# Antibody Fv mutations against a META domain-containing protein

The target is a META domain-containing protein from Corallincola.

Target sequence: MKENKMQRHGKKRAWCVLAFITLWPLIGCAPSDQLTPRYSLVGEWIVTSMEGTDLVTNTPITFRFAPDETIAGTGGCNQFSGAYFVENDALRFGQFMVTAMNCKKAQNAQEKHFFANMGLVNQFELAGDTLLLISGDSDIVITAKAMN

Starting Fv, numbered sequentially along each chain: VH: EVQLQESGPSLVKPSQTLSLTCSVTGDSITRFIWSWIRKFPGNKLEYMGYIETNGDTDYHPSLKSRISITRDTSKNQYYLQLNSVTTEDTATYYCARLVPYYWGQGTSVTVSS VL: DIVLTQSPATLSVTPGDSVSLSCRASQSIQAALHWYQQKSHESPRLLIKYGTIKASGIPSRFSGSGSGTDFTLSINSVETEDFGMYFCQQTKSDPFTFGGGTKLEIK

Predicted complex (target, then binder):
Amino acid sequence: MKENKMQRHGKKRAWCVLAFITLWPLIGCAPSDQLTPRYSLVGEWIVTSMEGTDLVTNTPITFRFAPDETIAGTGGCNQFSGAYFVENDALRFGQFMVTAMNCKKAQNAQEKHFFANMGLVNQFELAGDTLLLISGDSDIVITAKAMN
Amino acid sequence: EVQLQESGPSLVKPSQTLSLTCSVTGDSITRFIWSWIRKFPGNKLEYMGYIETNGDTDYHPSLKSRISITRDTSKNQYYLQLNSVTTEDTATYYCARLVPYYWGQGTSVTVSS
Amino acid sequence: DIVLTQSPATLSVTPGDSVSLSCRASQSIQAALHWYQQKSHESPRLLIKYGTIKASGIPSRFSGSGSGTDFTLSINSVETEDFGMYFCQQTKSDPFTFGGGTKLEIK
């Protein structure tokens, strides 16, 4: 008879918690992320300038920030992909996976500068359709425009 | 460190063209987006327009018929030209970087006969 | 054009008071709102970017909150150097626009 009292005590606590937890699934799906700078980052971008070199004509550098926190695009010769991490306006990239194509000298040089600059990125700024990728020294290393 | 300095006349007669220069030091003007902003008597700010890294411009719709923003990359300067001014164009004019974290000192312009 | 309405137009306080300044957008601008301080005879100074992010070198007594259409700049324990004009600016859509300003003055 004594074991039945302990079983009733444990069951009472578990049932109350279970019943009230299921009433709030909608609140956990609030779209608050749509009102942050990170949400405006999601989309496709084309580079219009970068530190250390001029852009080569007919060799666009493009990338896409996906909602699943992946980035993919081209440095003008190779395709690349990786992770990105955002907190407020802080931005950093994980290690990129890059295809192993060899292009002309100018395209290879542009792509080397692009990946070097992406490795320096610490922060971003957005205004209208303009994205600024910024180094830890507060230098703008890449400027991009939203692709529509 | 980026610094901006406005220069030009402090007095312009009605119907004339207002011409201002922004001198930029600390980086190349081809690497950023640069804007003109004015502050009217009574503390109202107006974003007039900007010039992009590729030289393309975007102007406030109310000014589009009489504004021109240009640059000279060899001098690291960019310019405001506002045609057919009236007394309503009396303001302090600022040059600034897009998302204006860097502002010039401002230059006061009076439009009067 | 996106209209930004700042209120109150004037806020009279004693040093040490805590205050809140309001900026309301005519449509959602998400987080694309910035706050500036302008003292007499000075250029504007960026305080808060993207609604909530304090700019480099800005004292801890300044903070920003809000998103979408309703934004607030808070100053905890106002200091004598804080008196002046405060402007909000949106950069969500061209043309970029400013609010009408709030004057923070000594009571």

All structures and effects on binding described here come from computational prediction, not from laboratory measurement.

Trial 1. With heavy-chain I33F installed, the Fv is predicted to be a far better binder than the starting design. In CDR-H1, I33 only grazes target T130, whereas F33 packs against target T130, L132, I140 and T143. The larger ring probably fills a mostly nonpolar patch that isoleucine cannot cover. Nearby, heavy-chain R31 gains packing with target D139 and a backbone-to-backbone hydrogen bond with I140, and heavy-chain F32 meets target S138. This variant becomes the template, the design on which further mutations are made.

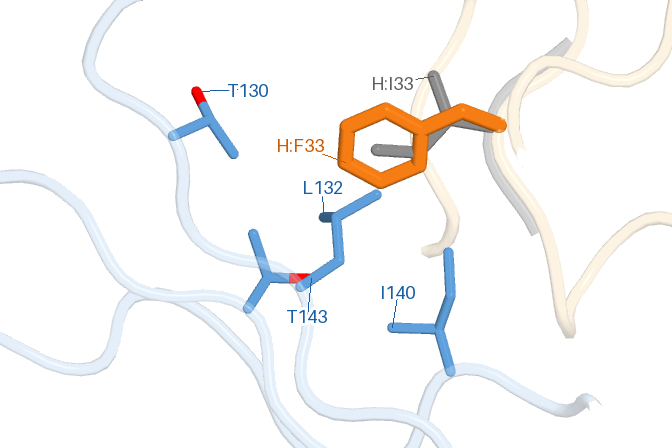
Heavy-chain I33F, with the old binder laid onto the new pose, showing the old side chain in gray, the new one in orange and target T130, L132, I140 and T143 in blue. In every panel, a dashed line is a polar contact in that particular model; the discussion ignores those that don't recur across predictions.

Trial 2. Following heavy-chain R97K, predicted affinity falls sharply relative to the template. R97, in CDR-H3, has only marginal contact with target S138, and the lysine variant cannot be placed reliably on the target. So small a contact does not explain the loss, though arginine may help support the loop's shape. The template keeps R97.

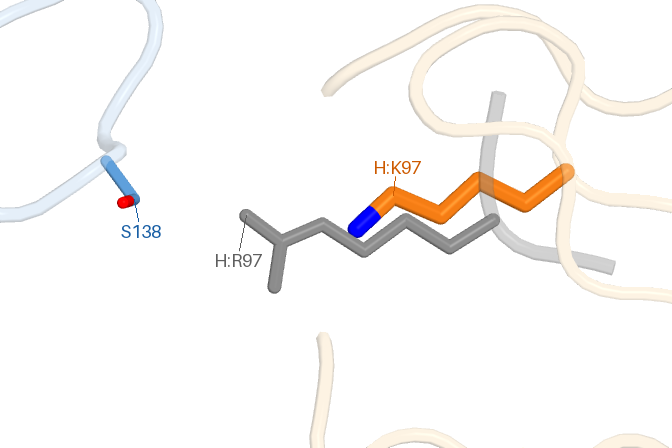
Heavy-chain R97K, shown with target S138.

Trial 3. Introduced into the template, light-chain A32R produces a gain in modelled binding. A32, in CDR-L1, has no consistent contact with the target. R32 lies against target L126 and hydrogen bonds to the backbone of G128, which suggests that a long hydrogen-bond donor can span a gap that alanine leaves open. Heavy-chain N54 also gains packing with target S49. The mutation joins the template.

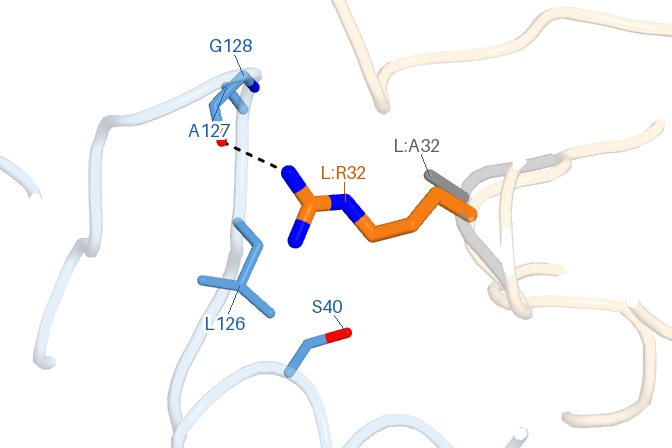
Light-chain A32R, shown with target S40, L126, A127 and G128.

Trial 4. For binding to the target, heavy-chain E52T is predicted to make little difference. E52, in CDR-H2, forms a salt bridge with target K145, while T52 has no lasting contact. Heavy-chain N54 and V99 lose their packing with target S49 and L132 respectively, and heavy-chain F32 picks up target I134. Either the salt bridge contributes little or the new packing offsets the losses. The template is unchanged.

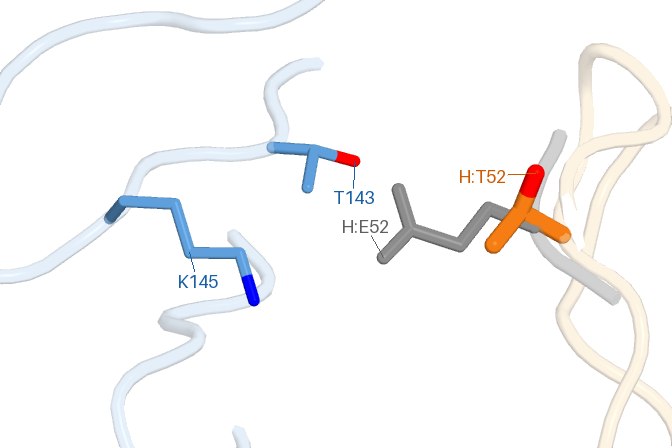
Heavy-chain E52T, shown with target T143 and K145.

Trial 5. In the modelled complex, heavy-chain E52D is a strongly affinity-reducing change. Aspartate keeps the charge but is one carbon shorter, and the salt bridge to target K145 disappears. Heavy-chain N54 leaves target S49 and light-chain Q30 loses its hydrogen bond to target S40, although light-chain Y50 gains packing with target L126. Since threonine gives up the same salt bridge without a clear penalty, that loss alone cannot explain the result. The template keeps E52.

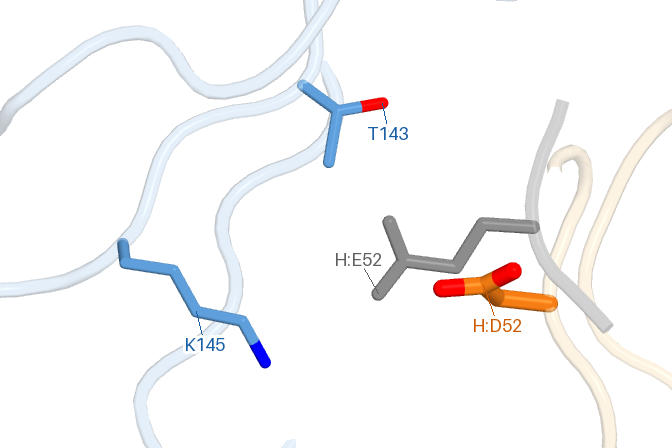
Heavy-chain E52D, shown with target T143 and K145.

Trial 6. With heavy-chain T53S installed, the Fv is expected to be a far poorer binder. T53, in CDR-H2, rests against target I140, while S53 merely brushes target T143. Heavy-chain F33 also loses target I140, and heavy-chain N54 loses target S49. The threonine methyl group may hold together the nonpolar packing around I140. T53 stays in the template.

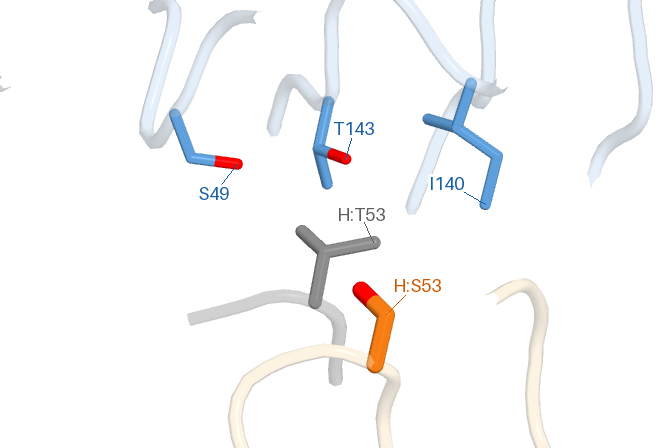
Heavy-chain T53S, shown with target S49, I140 and T143.

Trial 7. Following light-chain T91H, computed affinity stays near that of the template. Both residues at this CDR-L3 position make a backbone-to-backbone hydrogen bond with target G128, a contact that needs no particular side chain. H91 adds a hydrogen bond to the backbone of target L126, and light-chain Y50 gains packing with that residue, but these additions bring no clear benefit. The mutation is not carried forward.

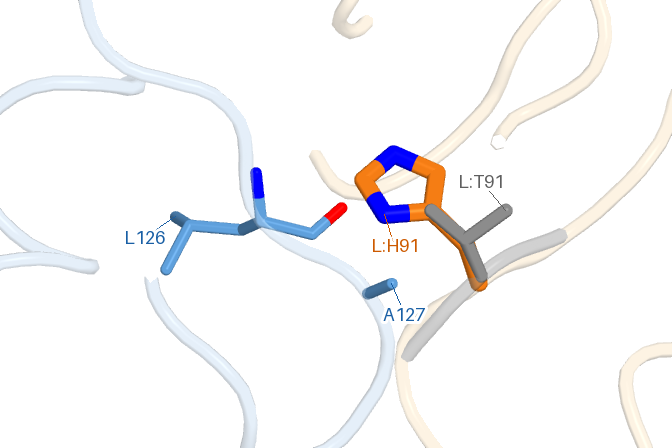
Light-chain T91H, shown with target L126 and A127.

Trial 8. Introduced into the template, heavy-chain R31Y produces a large loss in predicted binding. R31, in CDR-H1, packs against target D139, forms a salt bridge with it and shares a backbone hydrogen bond with target I140. The tyrosine variant yields no dependable binding geometry, so its contacts are unknown. Removing a positive charge beside this acidic target loop is a plausible cause. The template keeps R31.

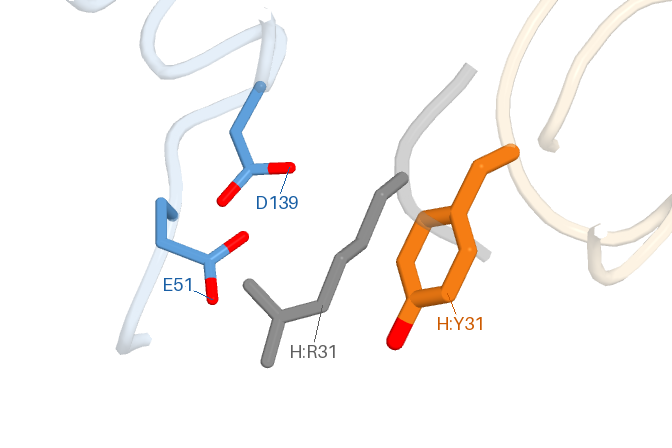
Heavy-chain R31Y, shown with target E51 and D139.

Trial 9. For binding to the target, heavy-chain E52W is predicted to be very harmful. Tryptophan trades the salt bridge with target K145 for packing against target T130. Heavy-chain F33 and T53 both lose target I140, and heavy-chain N54 loses target S49. The bulky ring probably displaces its neighbors, disturbing the same patch as in trial 6. The template is unchanged.

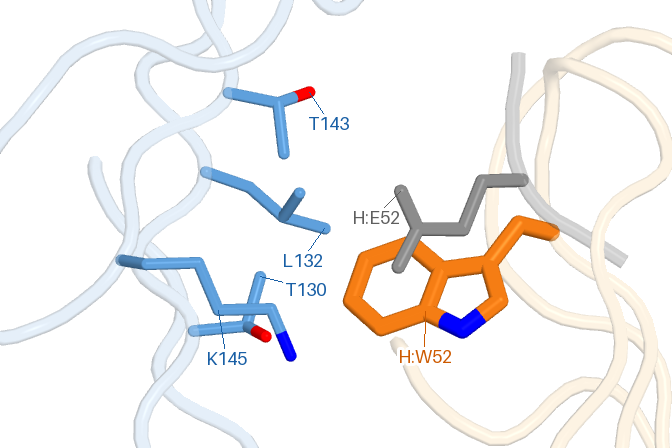
Heavy-chain E52W, shown with target T130, L132, T143 and K145.

Trial 10. In the modelled complex, light-chain R32N is an affinity-reducing change. Arginine's packing with target L126 and hydrogen bond to the G128 backbone give way to glancing contacts with target S40 and L126. Asparagine can donate hydrogen bonds but, like the original alanine, seems too short for this site. Both also lack arginine's charge. R32 stays in the template.

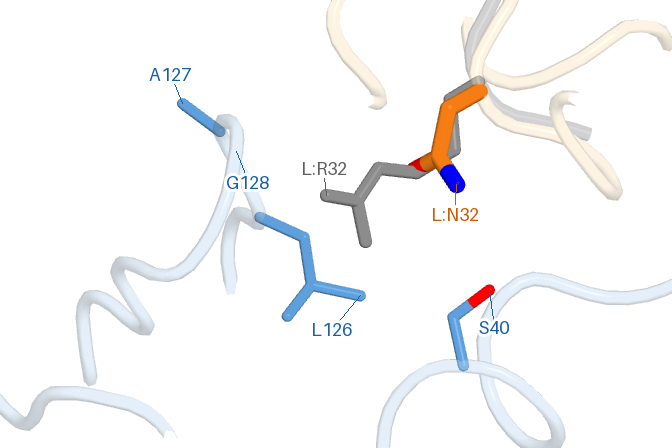
Light-chain R32N, shown with target S40, L126, A127 and G128.

Trial 11. With heavy-chain F32Q installed, the Fv is predicted to be a better binder. F32, in CDR-H1, lies against target S138 and D139, whereas Q32 hydrogen bonds to the S138 backbone. An amide probably suits this polar loop better than a nonpolar ring does. Heavy-chain Y101 also gains a hydrogen bond to target E125, while heavy-chain V99 loses its packing with target L132. The mutation joins the template.

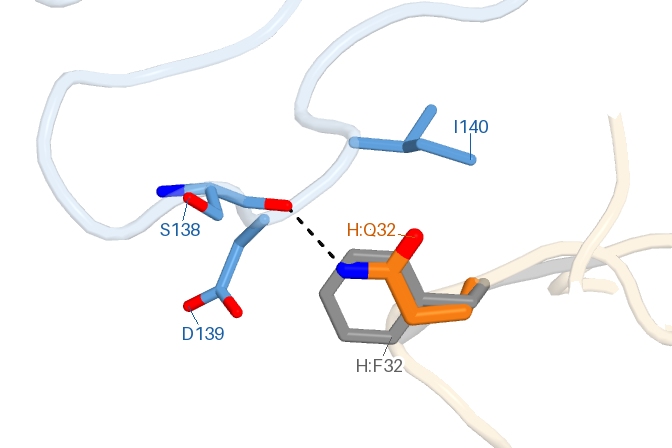
Heavy-chain F32Q, shown with target S138, D139 and I140.

Trial 12. Following heavy-chain E52D, now made in the template carrying heavy-chain Q32, predicted affinity decreases. Aspartate again loses the salt bridge to target K145 and finds no stable replacement. Heavy-chain F33 and N54 lose target T143 and S49 respectively. The penalty is milder than in trial 5, and the contacts still do not settle why aspartate fares worse than threonine. The template keeps E52.

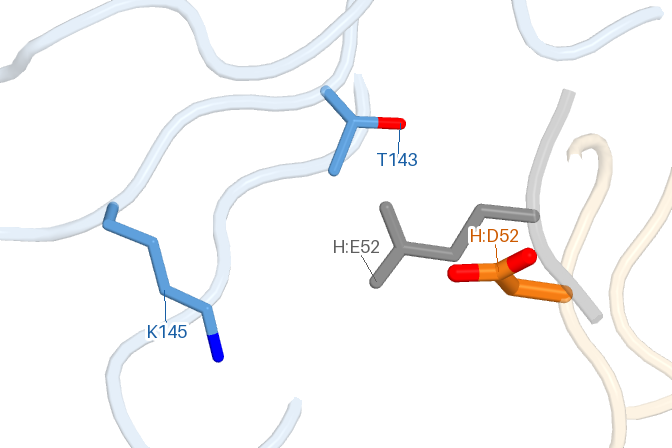
Heavy-chain E52D, shown with target T143 and K145.

Trial 13. Introduced into the template, light-chain Q30D produces almost no net change in computed binding. Q30, in CDR-L1, hydrogen bonds to target S40, while D30 instead packs against target L35. The two contacts may be of similar value, or both may matter little. The template keeps Q30.

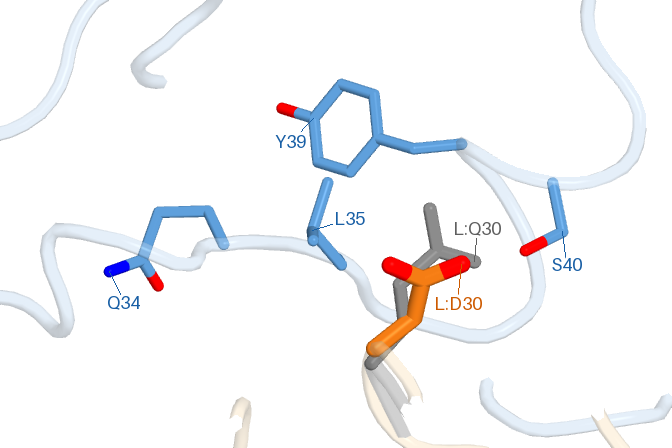
Light-chain Q30D, shown with target Q34, L35, Y39 and S40.

Trial 14. For binding to the target, heavy-chain F33S is predicted to be harmful. The ring's packing across target T130, L132, I140 and T143 shrinks to a faint contact with I140. Serine and isoleucine both fall short of phenylalanine, which suggests that this patch needs a broad nonpolar side chain. F33 stays in the template.

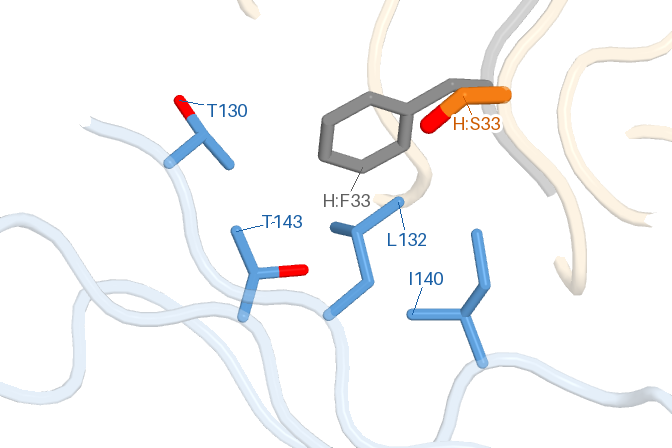
Heavy-chain F33S, shown with target T130, L132, I140 and T143.

Trial 15. In the modelled complex, light-chain A31S is a roughly affinity-neutral change. A31, in CDR-L1, sits against target T36 and P37, while S31 skims target L35, T36, P37 and S40. Either small side chain appears to fit here. The template keeps A31.

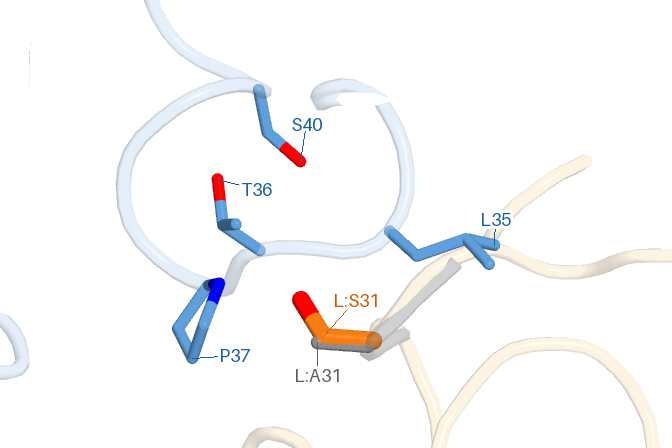
Light-chain A31S, shown with target L35, T36, P37 and S40.

The best design overall carries heavy-chain I33F + F32Q and light-chain A32R. It is predicted to bind far better than the starting design, and its interface is modelled with confidence.

Final sequence: VH: EVQLQESGPSLVKPSQTLSLTCSVTGDSITRQFWSWIRKFPGNKLEYMGYIETNGDTDYHPSLKSRISITRDTSKNQYYLQLNSVTTEDTATYYCARLVPYYWGQGTSVTVSS VL: DIVLTQSPATLSVTPGDSVSLSCRASQSIQARLHWYQQKSHESPRLLIKYGTIKASGIPSRFSGSGSGTDFTLSINSVETEDFGMYFCQQTKSDPFTFGGGTKLEIK

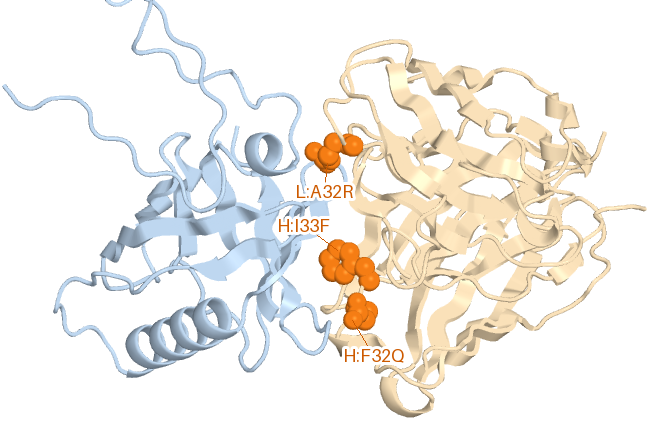
The whole final complex, with the target in pale blue, the binder in pale orange and the side chains that differ from the start as orange spheres.

Against this target, the predictions favor an aromatic ring at heavy-chain 33 to cover target T130, L132, I140 and T143, with threonine at heavy-chain 53 sharing I140. Beside target S138 and D139, they favor polar partners: arginine at heavy-chain 31 and glutamine at heavy-chain 32. At light-chain 32 they prefer arginine, long enough to reach target L126 and the G128 backbone. They also favor keeping heavy-chain R97, for reasons its contacts do not reveal.

Heavy-chain 52 accepts glutamate or threonine in these models, and light-chain 30, 31 and 91 each tolerate the one mutation tried. The predictions argue against aspartate or tryptophan at heavy-chain 52, against smaller side chains at heavy-chain 33, heavy-chain 53 or light-chain 32, and against changes that loosen the packing around target I140.